# Side-chain recognition of CheY by a designed minibinder

The target was the chemotaxis response regulator CheY from Oligoflexales.

Target sequence: MTEKKSLLIIDDEGDIAEILATLLEDEFECEYVVSGEEGLNKIQTNQYSAIITDLEMPDISGINIIKTVRENNDNIPIFISTGHDHAHPKVQTALSIGAQAALHKPFLDPDDLIATLKPHLG

Starting binder sequence: SEGEERALDRFERKVRELIPPDQAASMRRIAAYHLSAEELPDNIGEIALDIILRIAKKRGLRIDPERLREALEELIRGFEEARRAAQ

Predicted complex (target, then binder):
């Protein structure tokens, strides 16, 4: 690997965001923010290879993050971080509007996360 | 569960001997996250230890790895006991 791809993690639970960033740091350059507003600001001002957004945040939901990014004709890969199972309506909605896949909490094994992320990053 | 919370309380108290109280509370939450799954990998203690030490390093904290390992092993035993009692 000559250069690591960059990820933005958006999760209002800062400890979870930090765990996820730490699990992925050997493979990716990770940055995390703790609000949807900060997430959207970072997307506008920086270039990332992918976004991982939590679905349920008090300011801006993960579904609204996806909608906003896609409305700007940005095809950046977006993954959702969720405690819900795959069949949950919010997970299915996120996938239907442009999320590439779901990452299901709790995150324990970095190899599983990398296997889900890498195929979508080119 | 009450048993899992008591184990986490003991863990936090031990970690407060090593790092500031706000950081010990943070490490308690991180440890609880790793133990939140219904079934735990056999190596969950090593996974949690590695993550906590990496996060501590990024925060400029130095934690004796052996003291932290002992605290995590005790926490994991407490979780296992609490879950068996609930079956």
């Amino acid at each position: 690997m000559t250069e690591k791809k960059s990820l933005l993690i958006i999760d209002d639970e800062g400890d979870i965001a930090e765990i996820l960033a730490t699990l992925l740091e050997d493979e990716f350059e990770c940055e995390y923010v703790v609000s949807g507003e900060e997430g959207l600001n970072k997307i506008q001002t920086n270039q990332y290879s992918a976004i991982i957004t939590d679905l349920e945040m008090p300011d801006i939901s993960g579904i609204n993050i996806i909608k906003t990014v896609r409305e700007n004709n940005d095809n950046i890969p977006i993954f959702i971080s969720t405690g819900h199972d795959h069949a949950h309506p919010k997970v299915q909605t996120a996938l239907s509007i442009g999320a590439q896949a779901a990452l299901h909490k709790p995150f324990l094994d970095p190899d599983d996360l990398i296997a889900t992320l890498k195929p979508h990053l080119g | 569960s009450e048993g899992e919370e008591r184990a986490l309380d003991r863990f936090e108290r031990k970690v407060r001997e090593l790092i500031p109280p706000d950081q010990a509370a943070s490490m308690r939450r991180i440890a609880a996250y790793h133990l939140s799954a219904e079934e735990l990998p056999d190596n969950i203690g090593e996974i949690a230890l590695d993550i906590i030490l990496r996060i501590a390093k990024k925060r400029g904290l130095r934690i004796d790895p052996e003291r932290l390992r002992e605290a995590l092993e005790e926490l994991i035993r407490g979780f296992e006991e609490a879950r068996r009692a609930a079956q």

All structures were computed, and the effect of each mutation was inferred from how a model rated the predicted interface, not from measurement.

## 1. Mutant H34R/I55L/K58Y

H34R, I55L and K58Y, written here as H34→R/I55→L/K58→Y, were predicted to diminish binding sharply. In the starting binder, H34 on helix 2 lay against target I19 and L108. On helix 3, I55 met target E18 and T22, while K58 hydrogen-bonded to T22 and formed a salt bridge with E25. The mutant could not be placed reliably, but a charge beside hydrophobic residues and the loss of an ion pair were both plausible costs. The starting sequence remained the best design so far.

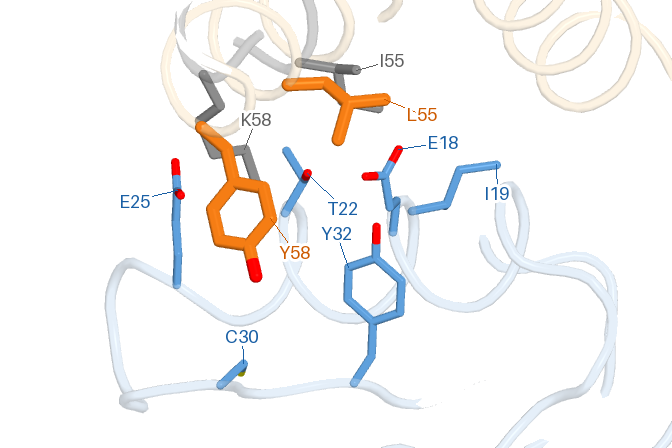
K58→Y and I55→L near target E18, I19, T22 and E25, with old side chains gray, new ones orange and target residues blue. Only one of the repeated predictions is pictured each time, with dashes for its possible hydrogen bonds; the description keeps to bonds found in a majority of the models.

## 2. Mutant I30K

I30→K made a better predicted binder. The isoleucine, on helix 2, had contacted only target I19. Lysine kept that contact, lay along target E18 and formed salt bridges with D15 and E18. Its hydrocarbon stem and charged tip apparently suited a spot where nonpolar and acidic residues adjoin. Although binder H34 loosened its contact with target I19, this mutant became the best design so far.

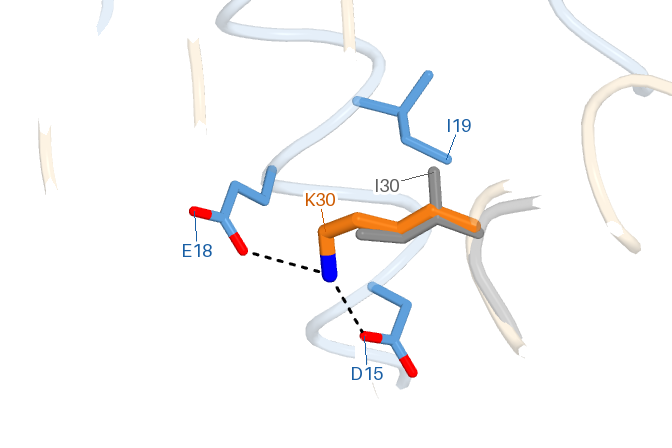
I30→K with target D15, E18 and I19.

## 3. Mutant Y33I/K58M

Y33→I/K58→M gave a much poorer predicted binder and was dropped. Binder Y33, on helix 2, had spanned target I16, I19, P106 and F107 and hydrogen-bonded to the F107 backbone. Isoleucine reached D15, I16 and I19 on the target helix but missed the loop. Uncharged M58 merely grazed target E25, losing both the salt bridge and the hydrogen bond to T22. Either loss could have been decisive.

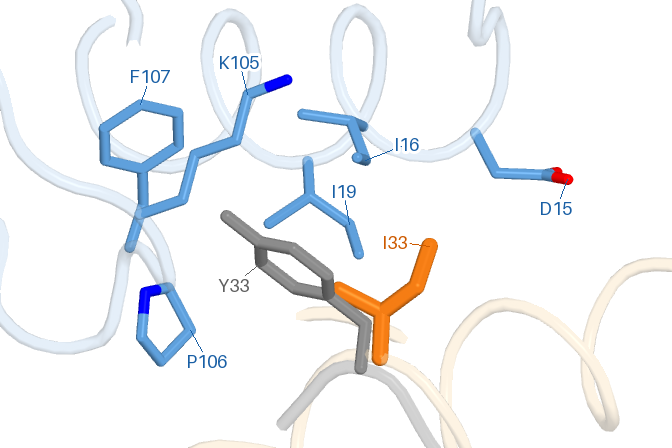
Y33→I with target D15, I16, I19, P106 and F107.

## 4. Mutant Y33I/P41M

Predicted binding fell steeply with Y33→I/P41→M, which was discarded. The binder gave up its aromatic ring at 33 along with the loop proline that rested on target L108. No dependable pose emerged. The recurrence of Y33→I cast suspicion on the ring's removal, without isolating it.

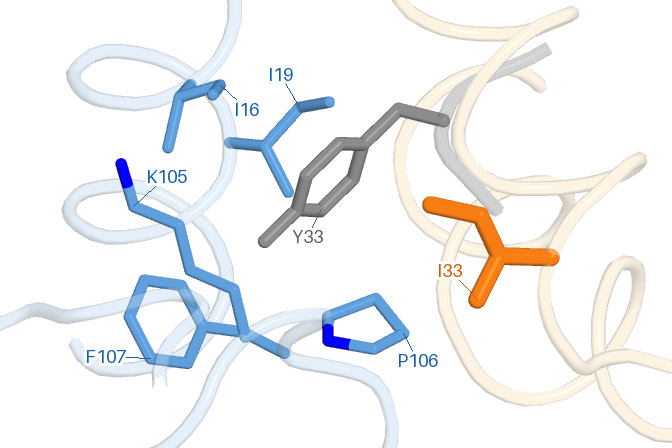
Y33→I, laid onto the earlier design's pose, with target I16, I19, P106 and F107.

## 5. Mutant S36M/P41G

The loop mutations S36→M/P41→G were predicted to diminish binding and were not kept. Binder S36 had brushed target P106, and P41 had contacted target L108; neither replacement touched the target consistently. Glycine removed a small hydrophobic surface and may also have made the loop more flexible.

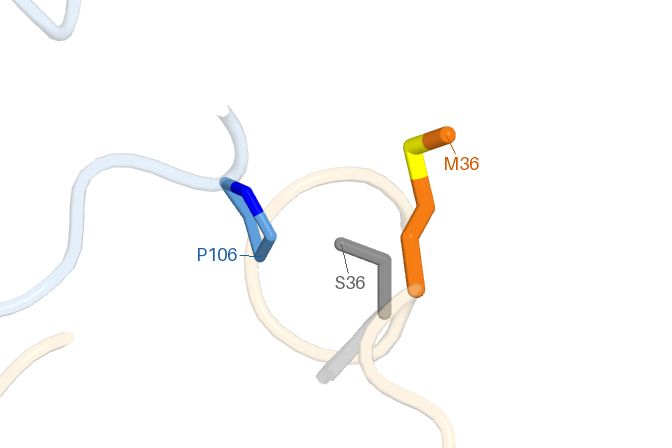
S36→M near target P106.

## 6. Mutant R29K/I44L/R59Y

R29→K/I44→L/R59→Y was a far poorer predicted binder and was set aside. Binder R29, on helix 2, had paired with target D15. On helix 3, R59 had paired with target E18, and I44 had lightly touched L108. The mutant's position on the target was uncertain. Two mutations were conservative, so the charge lost at 59 was a reasonable suspect, though an unproven one.

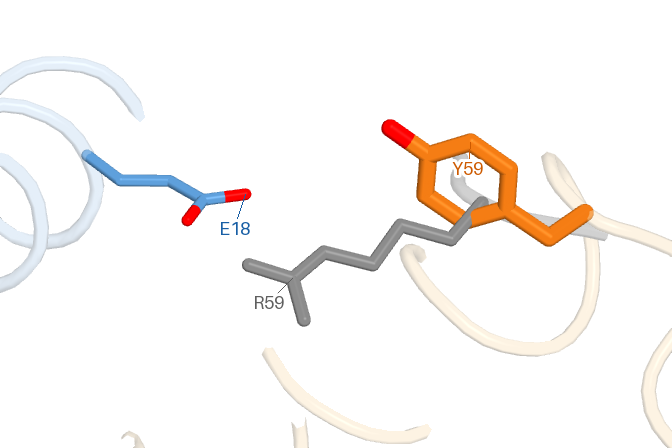
R59→Y, laid onto the earlier design's pose, near target E18.

## 7. Mutant R29V/A37L

With R29→V/A37→L, predicted binding declined, and the mutant was rejected. Valine still touched target D15 but could not form a salt bridge. In the binder's loop, leucine settled against target P106 and L108, which alanine had only skimmed. Binder S26 also gained a hydrogen bond to target D15, and I44 moved against L108. These gains perhaps failed to repay the lost ion pair.

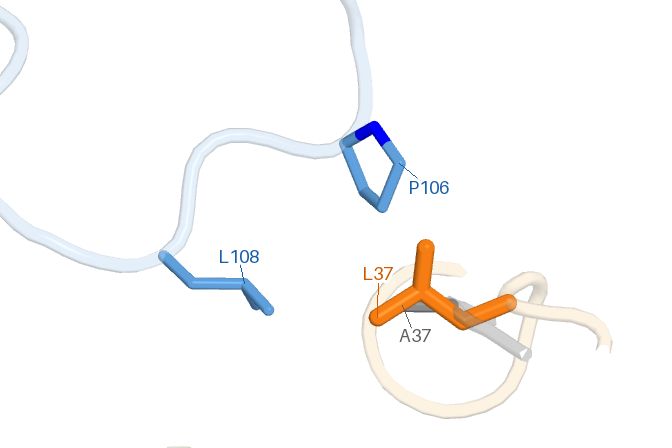
A37→L with target P106 and L108.

## 8. Mutant R54F

R54→F alone was predicted to diminish binding severely and was abandoned. This helix 3 arginine had lain across target T22 and formed salt bridges with E25 and D26. With phenylalanine, the model found no convincing complex. A neutral ring cannot balance carboxylates, so the site probably needed arginine's positive charge and reach.

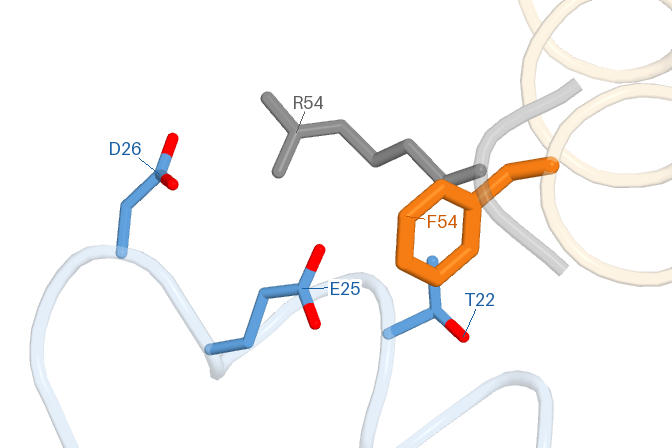
R54→F with target T22, E25 and D26.

## 9. Mutant K30R/I47M/I51L

A poorer predicted binder resulted from K30→R/I47→M/I51→L, so none was retained. Arginine preserved the salt bridges to target D15 and E18, though it no longer lay along E18. On helix 3, M47 reached target L108 and D109, where isoleucine had only grazed L108, while L51 kept target I19 and T22 but lost L23. These mixed changes did not clearly explain the decline.

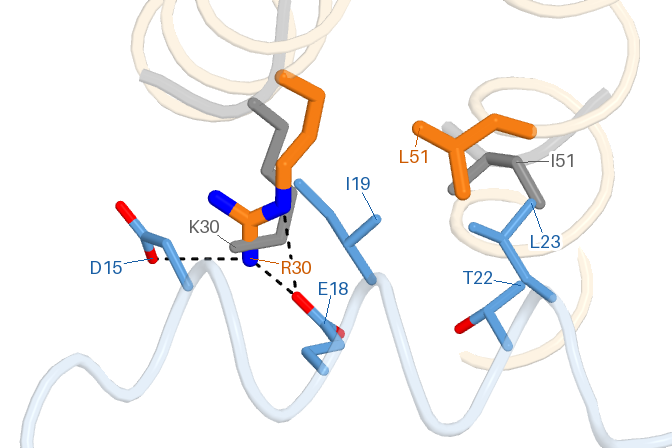
K30→R and I51→L with target D15, E18, I19, T22 and L23.

## 10. Mutant I55Q/K58R

I55→Q/K58→R was predicted to diminish binding greatly and went no further. Glutamine kept isoleucine's contacts with target E18 and T22, adding hydrogen bonds to T22 and the E18 backbone. R58 retained the salt bridge to target E25 but lost the bond to T22. Binder K30 also lost its salt bridge to target D15. The new hydrogen bonds may not have offset these losses and the cost of burying a polar amide.

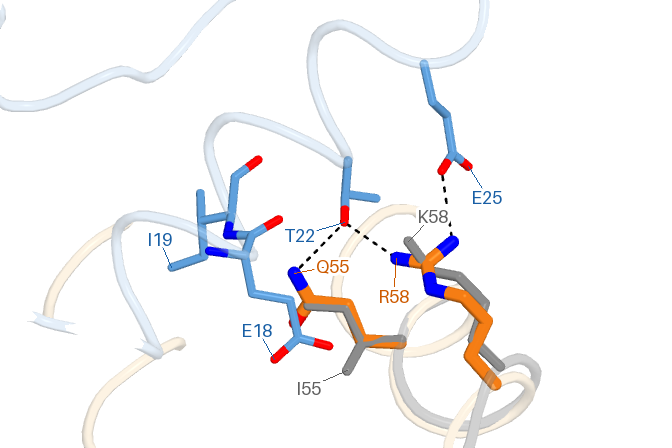
I55→Q and K58→R with target E18, I19, T22 and E25.

## 11. Mutant Y33F/H34L

Y33→F/H34→L was predicted to boost binding. Phenylalanine gave up the hydrogen bond to the target F107 backbone, but kept I16, I19, P106 and F107 and added K105. Leucine fitted against target I19 and L108, which histidine had been touching only lightly. Binder A37 and I44 also closed onto target P106 and L108, respectively, while I51 lost T22. A better hydrophobic fit was the likely cause, although neither mutation could be credited alone. Both joined K30 in the best design so far.

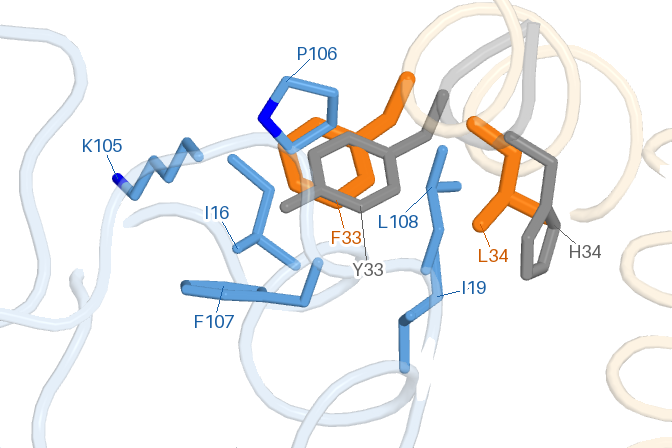
Y33→F and H34→L with target I16, I19, K105, P106, F107 and L108.

## 12. Mutant K30N/F33L

K30→N/F33→L yielded a poorer predicted binder and was not adopted. The shorter, neutral asparagine made only glancing contact with target D15, E18 and I19, without salt bridges. Leucine, like isoleucine earlier, met the target helix but lost the loop at K105, P106 and F107. Both changes plausibly contributed.

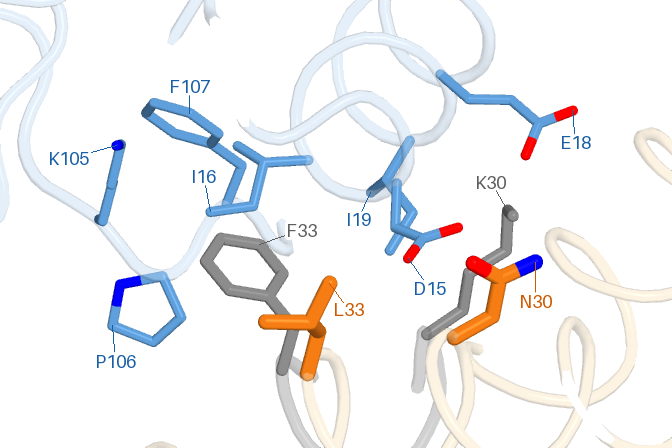
F33→L and K30→N with target D15, I16, E18, I19, K105, P106 and F107.

## 13. Mutant R29L/I55E

Predicted binding dropped heavily for R29→L/I55→E, which was also discarded. Leucine removed the charge that had paired with target D15, and glutamate introduced an acid where isoleucine had met target E18 and T22. No trustworthy pose was obtained, but both mutations made the binder more negative opposite an acidic helix, suggesting an electrostatic penalty.

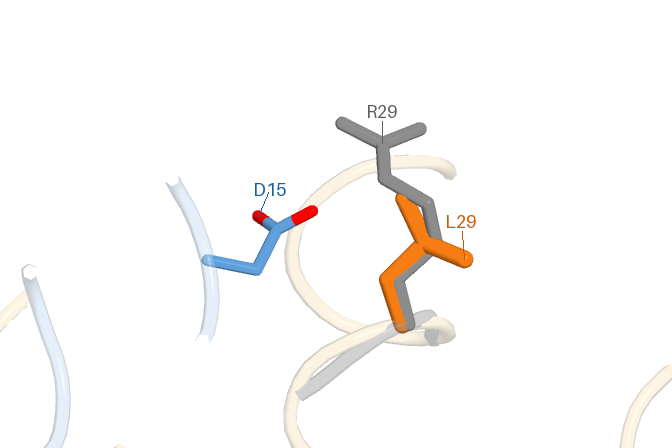
R29→L, laid onto the earlier design's pose, near target D15.

## 14. Mutant S36Y/P41F

S36→Y/P41→F produced a much poorer predicted binder and was dropped. Neither ring found a lasting partner, whereas serine had brushed target P106 and proline had met L108. Binder F33 also lost target K105 and F107, and L34 lost L108. The altered loop seemed to disturb the neighboring hydrophobic contacts.

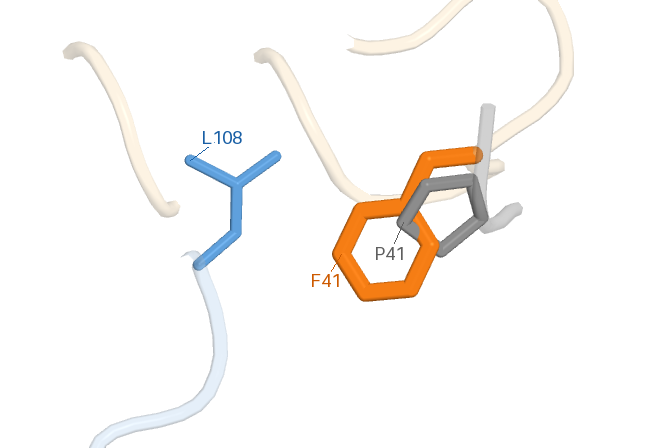
P41→F near target L108.

## 15. Mutant K30N/P41K/I51L

K30→N/P41→K/I51→L was predicted to diminish binding markedly and was rejected. N30 kept target I19 but lost the salt bridges to D15 and E18. K41 only skimmed target L108 and D109, in place of proline's closer contact with L108. L51 retained target I19 and L23 and added T22, so the changes at 30 and 41 were the likelier causes.

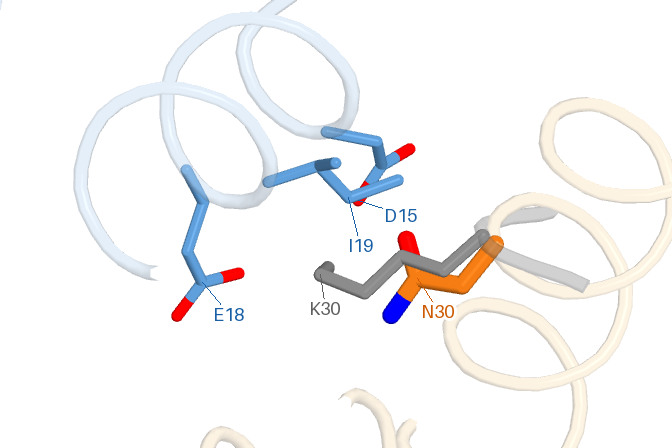
K30→N with target D15, E18 and I19.

## 16. Mutant F33R/L34V/A37L

The combination F33→R/L34→V/A37→L was a far poorer predicted binder and was set aside. Arginine kept target I16 and I19 and found a salt bridge with E13, but abandoned K105, P106 and F107. The smaller V34 held target L108 and lost I19. L37 added target L108 to its P106 contact, while binder P41 lost L108. The new ion pair appeared a poor exchange for the hydrophobic fit.

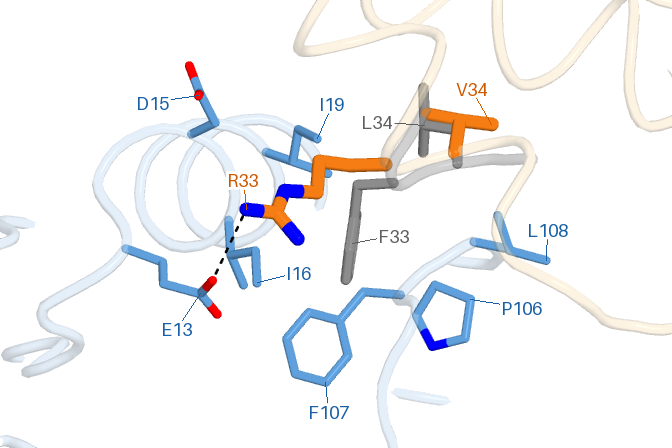
F33→R and L34→V with target E13, I16, I19, P106, F107 and L108.

## 17. Mutant A37G/N43D/I52M

A37→G/N43→D/I52→M gave a better predicted binder. Glycine touched target P106 less than alanine had, and binder positions 43 (loop) and 52 (helix 3) made no persistent target contact before or after. The contacts did not explain the gain; an effect on the binder's own conformation was possible. All three mutations were kept.

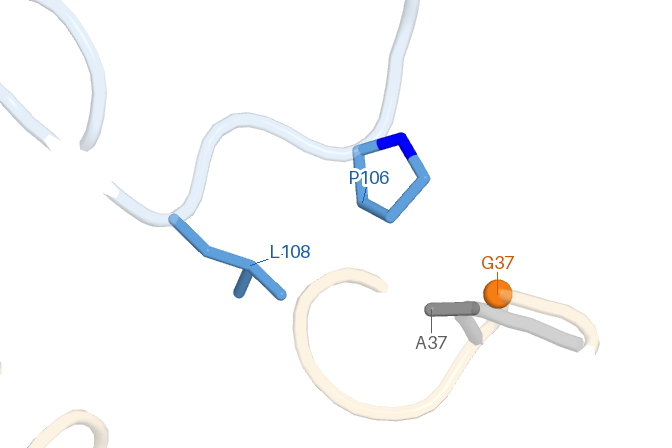
A37→G near target P106 and L108.

## What the predictions favored

The best design overall carried I30→K/Y33→F/H34→L/A37→G/N43→D/I52→M. It was a far better predicted binder than the starting sequence, with a confidently modelled interface.

Final binder sequence: SEGEERALDRFERKVRELIPPDQAASMRRKAAFLLSGEELPDDIGEIALDIMLRIAKKRGLRIDPERLREALEELIRGFEEARRAAQ

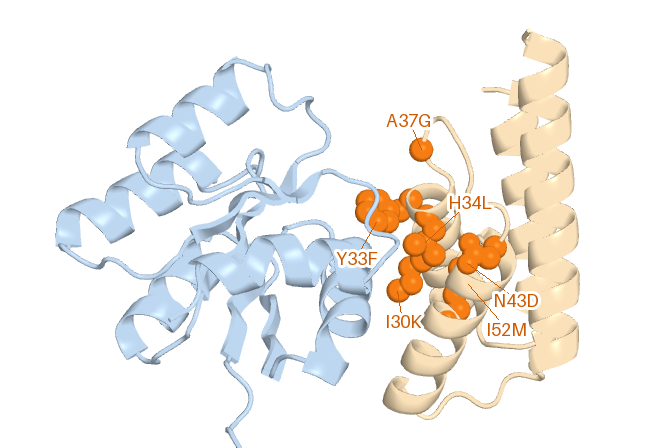
The final complex, with the target pale blue, the binder pale orange and side chains that differ from the start as orange spheres.

The predictions favored positive charge along the target's acidic helix: binder R29 opposite D15, K30 between D15 and E18, R59 at E18, K58 at E25, and R54 at E25 and D26. Single mutations supported K30 and R54 directly; evidence for the others came from combinations.

Beside these charges, they favored a hydrophobic cluster. An aromatic ring at binder position 33 linked target I16 and I19 to the K105–F107 loop and did not need a hydroxyl. Binder L34 bridged target I19 and L108, P41 and I44 covered L108, I51 met I19 and L23, and I55 lay against E18 and T22.

The changes to avoid, mostly judged in combination, were neutralizing the basic residues, removing the ring at 33, placing a polar or acidic side chain at 55, replacing P41, and adding bulk at loop positions 36 and 37.